A threonine on one strand of a DUF4232 domain-containing protein from Arthrobacter offered a nanobody its backbone, its hydroxyl and its methyl group all at once. Around it lay a patch of mostly small side chains, with lysines on the neighboring loops. Nothing here was tested at the bench: every structure and every effect on binding came from a model.

The target: MALANALGGAGKAGPAAQDAGAAVQTSSATASTPSATQPADKPTPLASSVCDESGIKVSGSVDKPSYDAGADPKLTLRVTNTGQAPCDINVGTSQMEFKITSGNDVIFNSRDCQSGSTDLVKNLKPGASETANFTWLRNRSTPGCTKVAATPGAGTYVFVTTLGKWSSEKVVFTLK

The starting nanobody: EVQLVESGGGLVQAGGSLRLSCVASGITIGNNAMAWYRQPPGNERDWVATINGGLEYYADSVKGRFTVSRDNAKNTLYLQMNSLEPEDTATYYCWDVFGEIWGQGTLVTVSS

Modelled complex:
Amino acid sequence: MALANALGGAGKAGPAAQDAGAAVQTSSATASTPSATQPADKPTPLASSVCDESGIKVSGSVDKPSYDAGADPKLTLRVTNTGQAPCDINVGTSQMEFKITSGNDVIFNSRDCQSGSTDLVKNLKPGASETANFTWLRNRSTPGCTKVAATPGAGTYVFVTTLGKWSSEKVVFTLK
Amino acid sequence: EVQLVESGGGLVQAGGSLRLSCVASGITIGNNAMAWYRQPPGNERDWVATINGGLEYYADSVKGRFTVSRDNAKNTLYLQMNSLEPEDTATYYCWDVFGEIWGQGTLVTVSS
Repeated sequence: MALANALGGAGKAGPAAQDAGAAVQTSSATASTPSATQPADKPTPLASSVCDESGIKVSGSVDKPSYDAGADPKLTLRVTNTGQAPCDINVGTSQMEFKITSGNDVIFNSRDCQSGSTDLVKNLKPGASETANFTWLRNRSTPGCTKVAATPGAGTYVFVTTLGKWSSEKVVFTLK
Repeated sequence: EVQLVESGGGLVQAGGSLRLSCVASGITIGNNAMAWYRQPPGNERDWVATINGGLEYYADSVKGRFTVSRDNAKNTLYLQMNSLEPEDTATYYCWDVFGEIWGQGTLVTVSS
């Protein structure tokens, strides 16, 4: 669940960060760290390798095309293995960005007030997806988490989300 | 290369009507999100209307008076402006939301 505050996205909400009522919730996979706890030499599955750039698709979505005053957009990042073999990818919050723009202005970026992040390497099977949800509280943000008093007005906005080196196509929504 | 060219602005008396056009070239506007914004003299650019797919959205200040539409055969976005008021005086811009391309604007002056 996203934050309505300057604390950073992570932990507010009553507090919830990245959502609250939630913090923004991420579908984080368990990190694969086999070396520390494996006493025996087991064969490593041949299909597990780092995901190739062309085998991953990141997409974004919003829960509604428009929002009345007081309604907060729910943003979703989805990462899908579009390749033919399982592969490993960091789906942790360290890799995520939820960015909202309008015209030439950057309105909100989830990284601006992010106070902590995690890495989480997950093995994605062919066709599998992971998702992360982020509720945007209709606030503006700036790099360095400087307070901004102005709030976004009525208008049309563009959402783009990024996981690591992959970015979604543009998603359009309208406030009011 | 993508270009948006607005036309149809001019001087009109209060209560009058104008129809603005925004002709796109280099891209097919289709069902893409397109918007009209306006910049009153000395002020920031304000949202007027958006068409996205088959849905239309309007700023409260123009709802009921302005209608956004498009003609895909002509690759053109329209803004029909009725019951014009002096407060509608501005340079009107069309915006291709996905391409992040603005037109050069067309001036509308509403005299009292």

Residues are numbered sequentially along each chain, rather than by an antibody scheme. That threonine was the target's T156, which accepted close company from the binder's W95 and V97 and formed hydrogen bonds with its Y37 and T50. The binder's W47 rested on target A154, G155 and T174, while the CDR2 and CDR3 loops reached toward opposite edges of the site. Each trial mutated the best design so far, called the baseline, and was compared with it.

## Trial 1: Y57M

Y57M was predicted to make the binder bind much worse. In the baseline, this CDR2 tyrosine lay against the target's S66 and T174, both small and polar. Methionine offered a flexible, greasy chain in place of the ring and hydroxyl. The model could not place the variant reliably, so there were no new contacts to inspect.

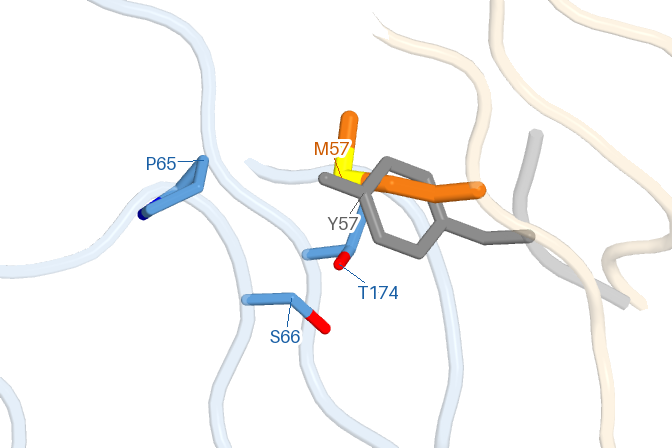
Y57M near target P65, S66 and T174, with the old side chain in gray, the new one in orange and target residues in blue. In every panel, a dashed line is a polar contact in that particular model; the text counts only contacts that most of the models share.

## Trial 2: Y57F

The binder bearing Y57F was modelled as engaging the target far less tightly than the baseline. Phenylalanine kept the ring that had met target S66 and T174 and dropped only the hydroxyl, yet no trustworthy complex emerged. Position 57 may favor a polar group, although the tyrosine had shown no hydrogen bond to the target.

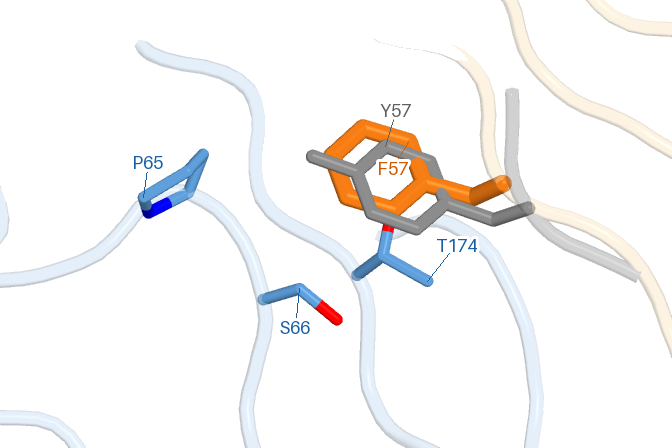
Y57F beside target P65, S66 and T174.

## Trial 3: Y57P, V97R and F98Q

After Y57P, V97R and F98Q, predicted binding fell sharply. In CDR3, V97 had covered target T156 and V172, while F98 leaned on K170 and V172 and hydrogen-bonded to K170 through its own backbone. The mutations made this nonpolar pair polar and put a rigid proline in CDR2. With the binding position uncertain, no single mutation could be blamed.

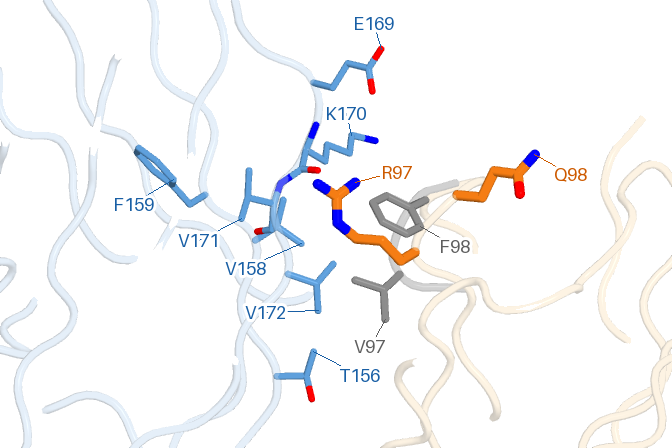
V97R and F98Q near target T156, K170 and V172, with the variant overlaid on the baseline's pose.

## Trial 4: A33V, T50I and V97G

With A33V, T50I and V97G, the binder was expected to suffer a large loss in affinity. A33, in CDR1, had touched target V172; T50, in CDR2, had hydrogen-bonded to T156; and V97 had rested on both. The variant added bulk at 33, lost the hydroxyl at 50 and removed the side chain at 97. Any of these could explain why it found no dependable fit.

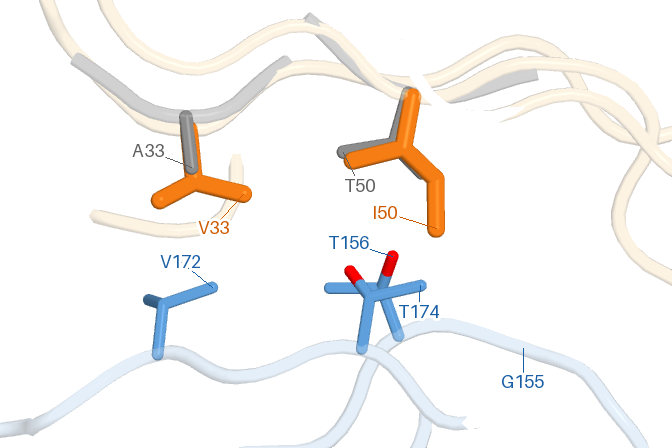
T50I and A33V near target T156, V172 and T174, superimposed on the baseline's pose.

## Trial 5: L55F

L55F came out as a probable major impairment to binding. This CDR2 leucine had only grazed the target's P65, and the phenylalanine variant could not be positioned with confidence. Aromatic rings often pair well with proline, and such a faint original contact did not explain so large a drop.

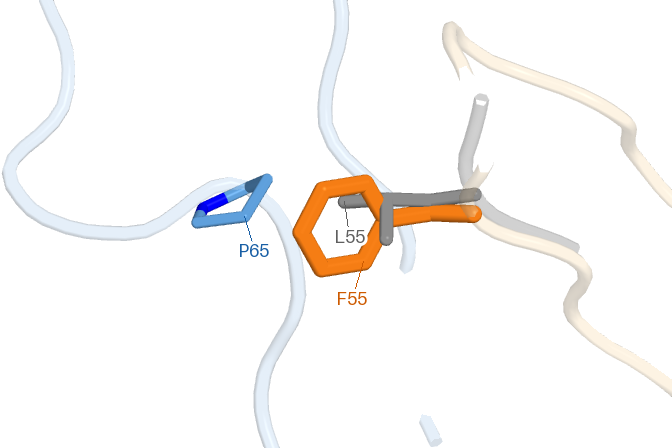
L55F near target P65, with the variant placed on the baseline's pose.

## Trial 6: T50G

The predicted effect of T50G was much weaker binding. Glycine removed both the hydrogen bond and the close packing that the threonine side chain had offered target T156, and the model settled on no convincing arrangement. Binder T50 looked like an anchor, though extra flexibility could also have contributed.

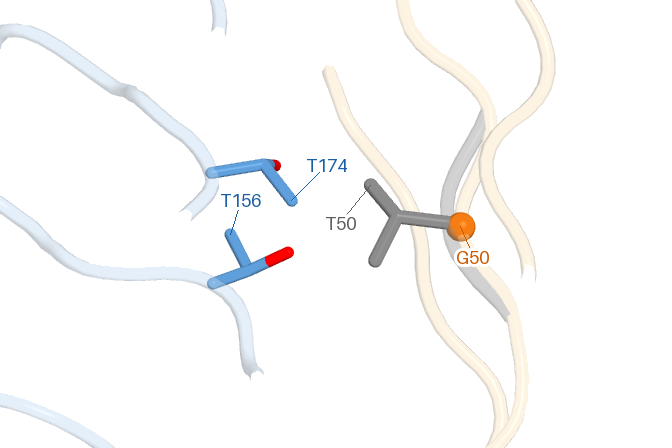
T50G near target T156 and T174, overlaid on the baseline's pose.

## Trial 7: T50I, N52G and Y57H

Together, T50I, N52G and Y57H made the binder a far poorer match for the target in the prediction. All lay in CDR2, where N52 had merely brushed target V172 and Y57 had met S66 and T174. Isoleucine could not reproduce T50's hydrogen bond to target T156, which might have been enough. The complex was too uncertain to say anything separate about glycine or histidine.

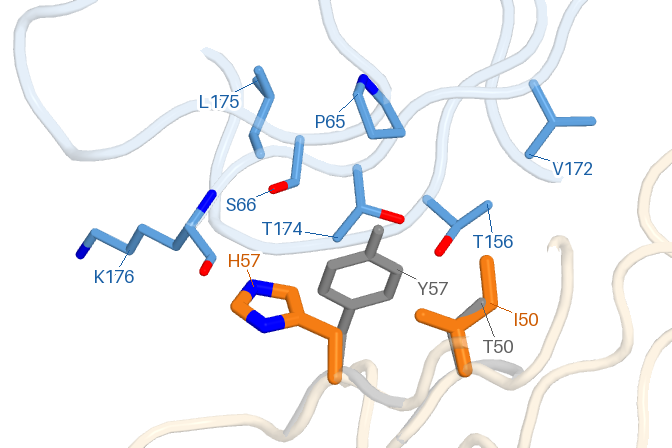
Y57H and T50I near target S66, T156, T174 and K176, superimposed on the baseline's pose.

## Trial 8: G53K, F98L and E100D

The binder carrying G53K, F98L and E100D was predicted to engage the target more tightly than the baseline. Position 53, in CDR2, had no lasting contact before or after. L98 preserved the backbone hydrogen bond to target K170 and the packing on K170 and V172.

The visible change was at CDR3 position 100. Glutamate had formed a salt bridge with target K170, whereas the shorter aspartate nestled against G103 and hydrogen-bonded to the backbone of N104. The binder's W95 and W102 meanwhile lost contact with G103. This trial alone could not divide the credit, and all three mutations entered the new baseline.

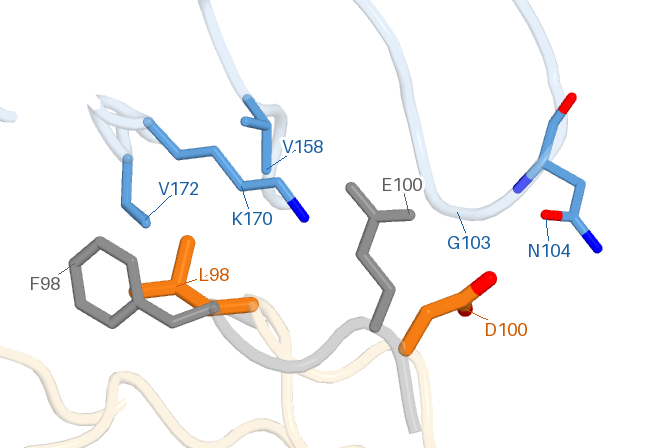
F98L and E100D with target G103, N104, K170 and V172.

## Trial 9: D100L

Following D100L, computed binding was reduced. Leucine still touched target G103, but had no polar group for the N104 backbone. Binder W95 regained G103, while V97 slipped off target V172. A greasy side chain seemed less suited to the exposed backbone of this loop, and D100 stayed.

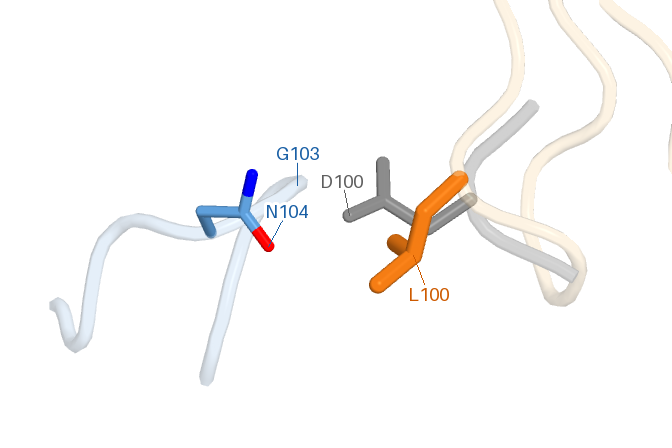
D100L beside target G103 and N104.

## Trial 10: T50V

After T50V, the model anticipated a steep loss in affinity relative to the baseline, and gave no credible binding position. Valine is almost the same shape as threonine, with a methyl replacing the hydroxyl. That made this the cleanest evidence that binder position 50 needed its hydrogen bond to target T156, and that filling the space was not enough.

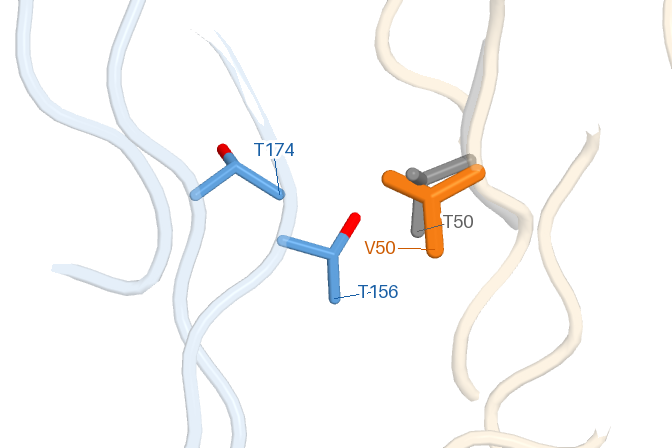
T50V near target T156 and T174.

## Trial 11: A33Y

A33Y was a probable large setback for binding. Tyrosine still contacted target V172, as alanine had, and binder W95 picked up G103. However, T50 no longer packed against target T156, and D100 lost its hydrogen bond to N104. The big ring may have nudged the rest of the binder out of its close fit.

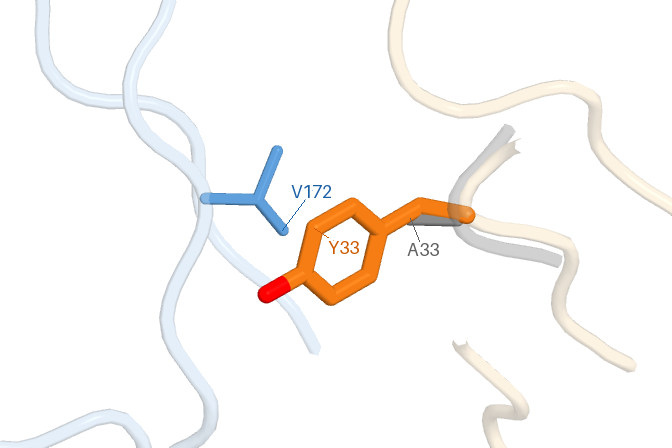
A33Y next to target V172.

## Trial 12: D100E

The expected effect of D100E was that binding became far weaker. Glutamate recovered the salt bridge to target K170 but gave up G103 and N104, with binder W95 returning to G103. This reversal isolated one mutation from trial 8 and showed that aspartate mattered in that design. With the charge unchanged, the likely difference was length: the shorter chain fitted against the loop.

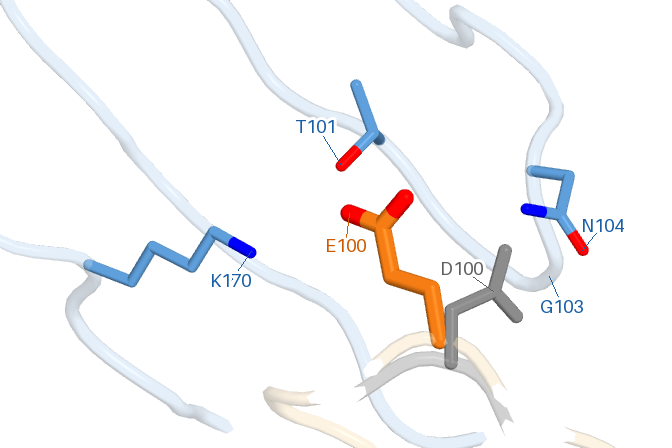
D100E among target T101, G103, N104 and K170.

## Trial 13: L98K

L98K was predicted to make the binder bind much worse. Leucine had packed on target K170 and V172 and held K170 by a backbone hydrogen bond. The variant sat differently on the target, and its lysine made no persistent contact. Placing a positive charge beside K170, at the cost of a nonpolar contact, plausibly disfavored the original arrangement.

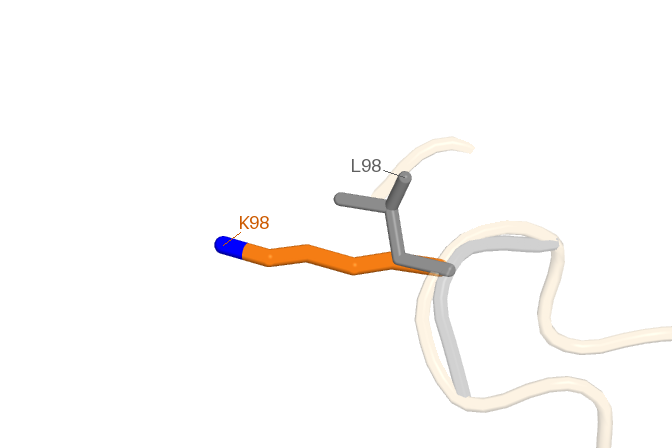
L98K with the old binder overlaid on the new pose, and no target residue near enough to draw.

## Trial 14: T50S, Y57V and L98F

The binder bearing T50S, Y57V and L98F was modelled as engaging less tightly than the baseline. S50 kept the hydrogen bond to target T156 but lost the packing. V57 touched T174, whereas the tyrosine in this baseline had touched only S66. F98 retained leucine's contacts and added target V158.

Elsewhere, binder N52 gained target V172 and L55 gained P65, but V97 lost V172, and binder K63 came near the like-charged target K176. The added contacts did not yield a better design, and the cost could not be pinned on one mutation.

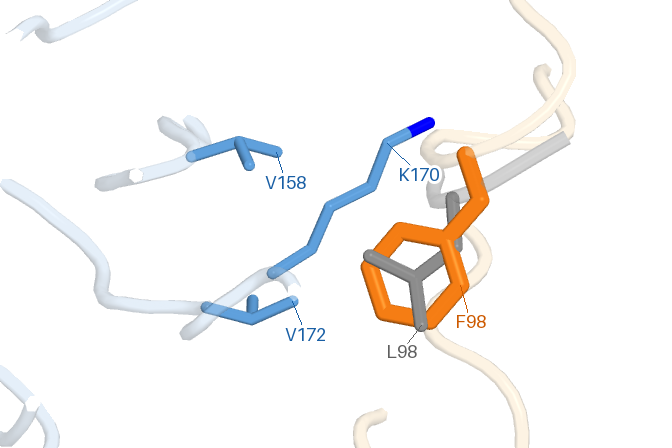
L98F against target V158, K170 and V172.

## Trial 15: Y57D

With Y57D, predicted binding improved. Where tyrosine had simply rested on target S66, aspartate hydrogen-bonded to it, packed against T174 and K176, and formed a salt bridge with K176. A short acid appeared to suit this polar, positively charged corner, consistent with the poor showing of methionine and phenylalanine. Binder L55 also settled onto target P65. D100 lost its hydrogen bond to N104, so that bond was apparently dispensable. Y57D was kept.

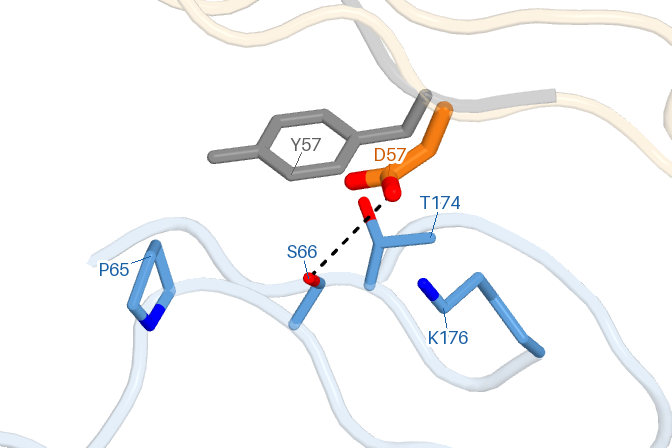
Y57D with target P65, S66, T174 and K176.

## What this target wants

The best design combined G53K, Y57D, F98L and E100D. It had a confidently modelled interface and was predicted to bind far better than the starting nanobody.

Its sequence: EVQLVESGGGLVQAGGSLRLSCVASGITIGNNAMAWYRQPPGNERDWVATINKGLEDYADSVKGRFTVSRDNAKNTLYLQMNSLEPEDTATYYCWDVLGDIWGQGTLVTVSS

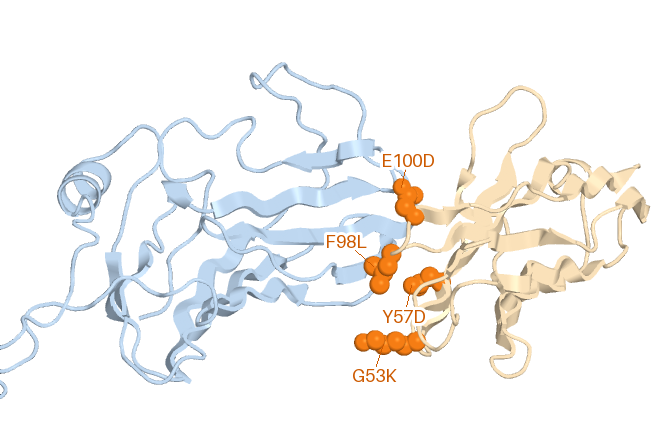
The final complex, with the target in pale blue, the binder in pale orange and side chains that differ from the start as orange spheres.

At the center, the predictions favored threonine at binder position 50, supplying both a hydroxyl and packing for target T156. Binder Y37, W47, W95 and V97 supported that core, though none was mutated alone. Around target V172, they favored a small residue at 33 and a nonpolar one at 98, whose backbone held K170.

At the edges, the predictions favored aspartates: D57 for target S66 and K176, and D100 against G103. Leucine at 55 was preferred to phenylalanine beside P65, while K53 had no demonstrated role. The changes to avoid were removing the hydroxyl at 50, crowding 33, putting lysine at 98, making 57 or 100 greasy, and lengthening the acid at 100, even to gain a salt bridge.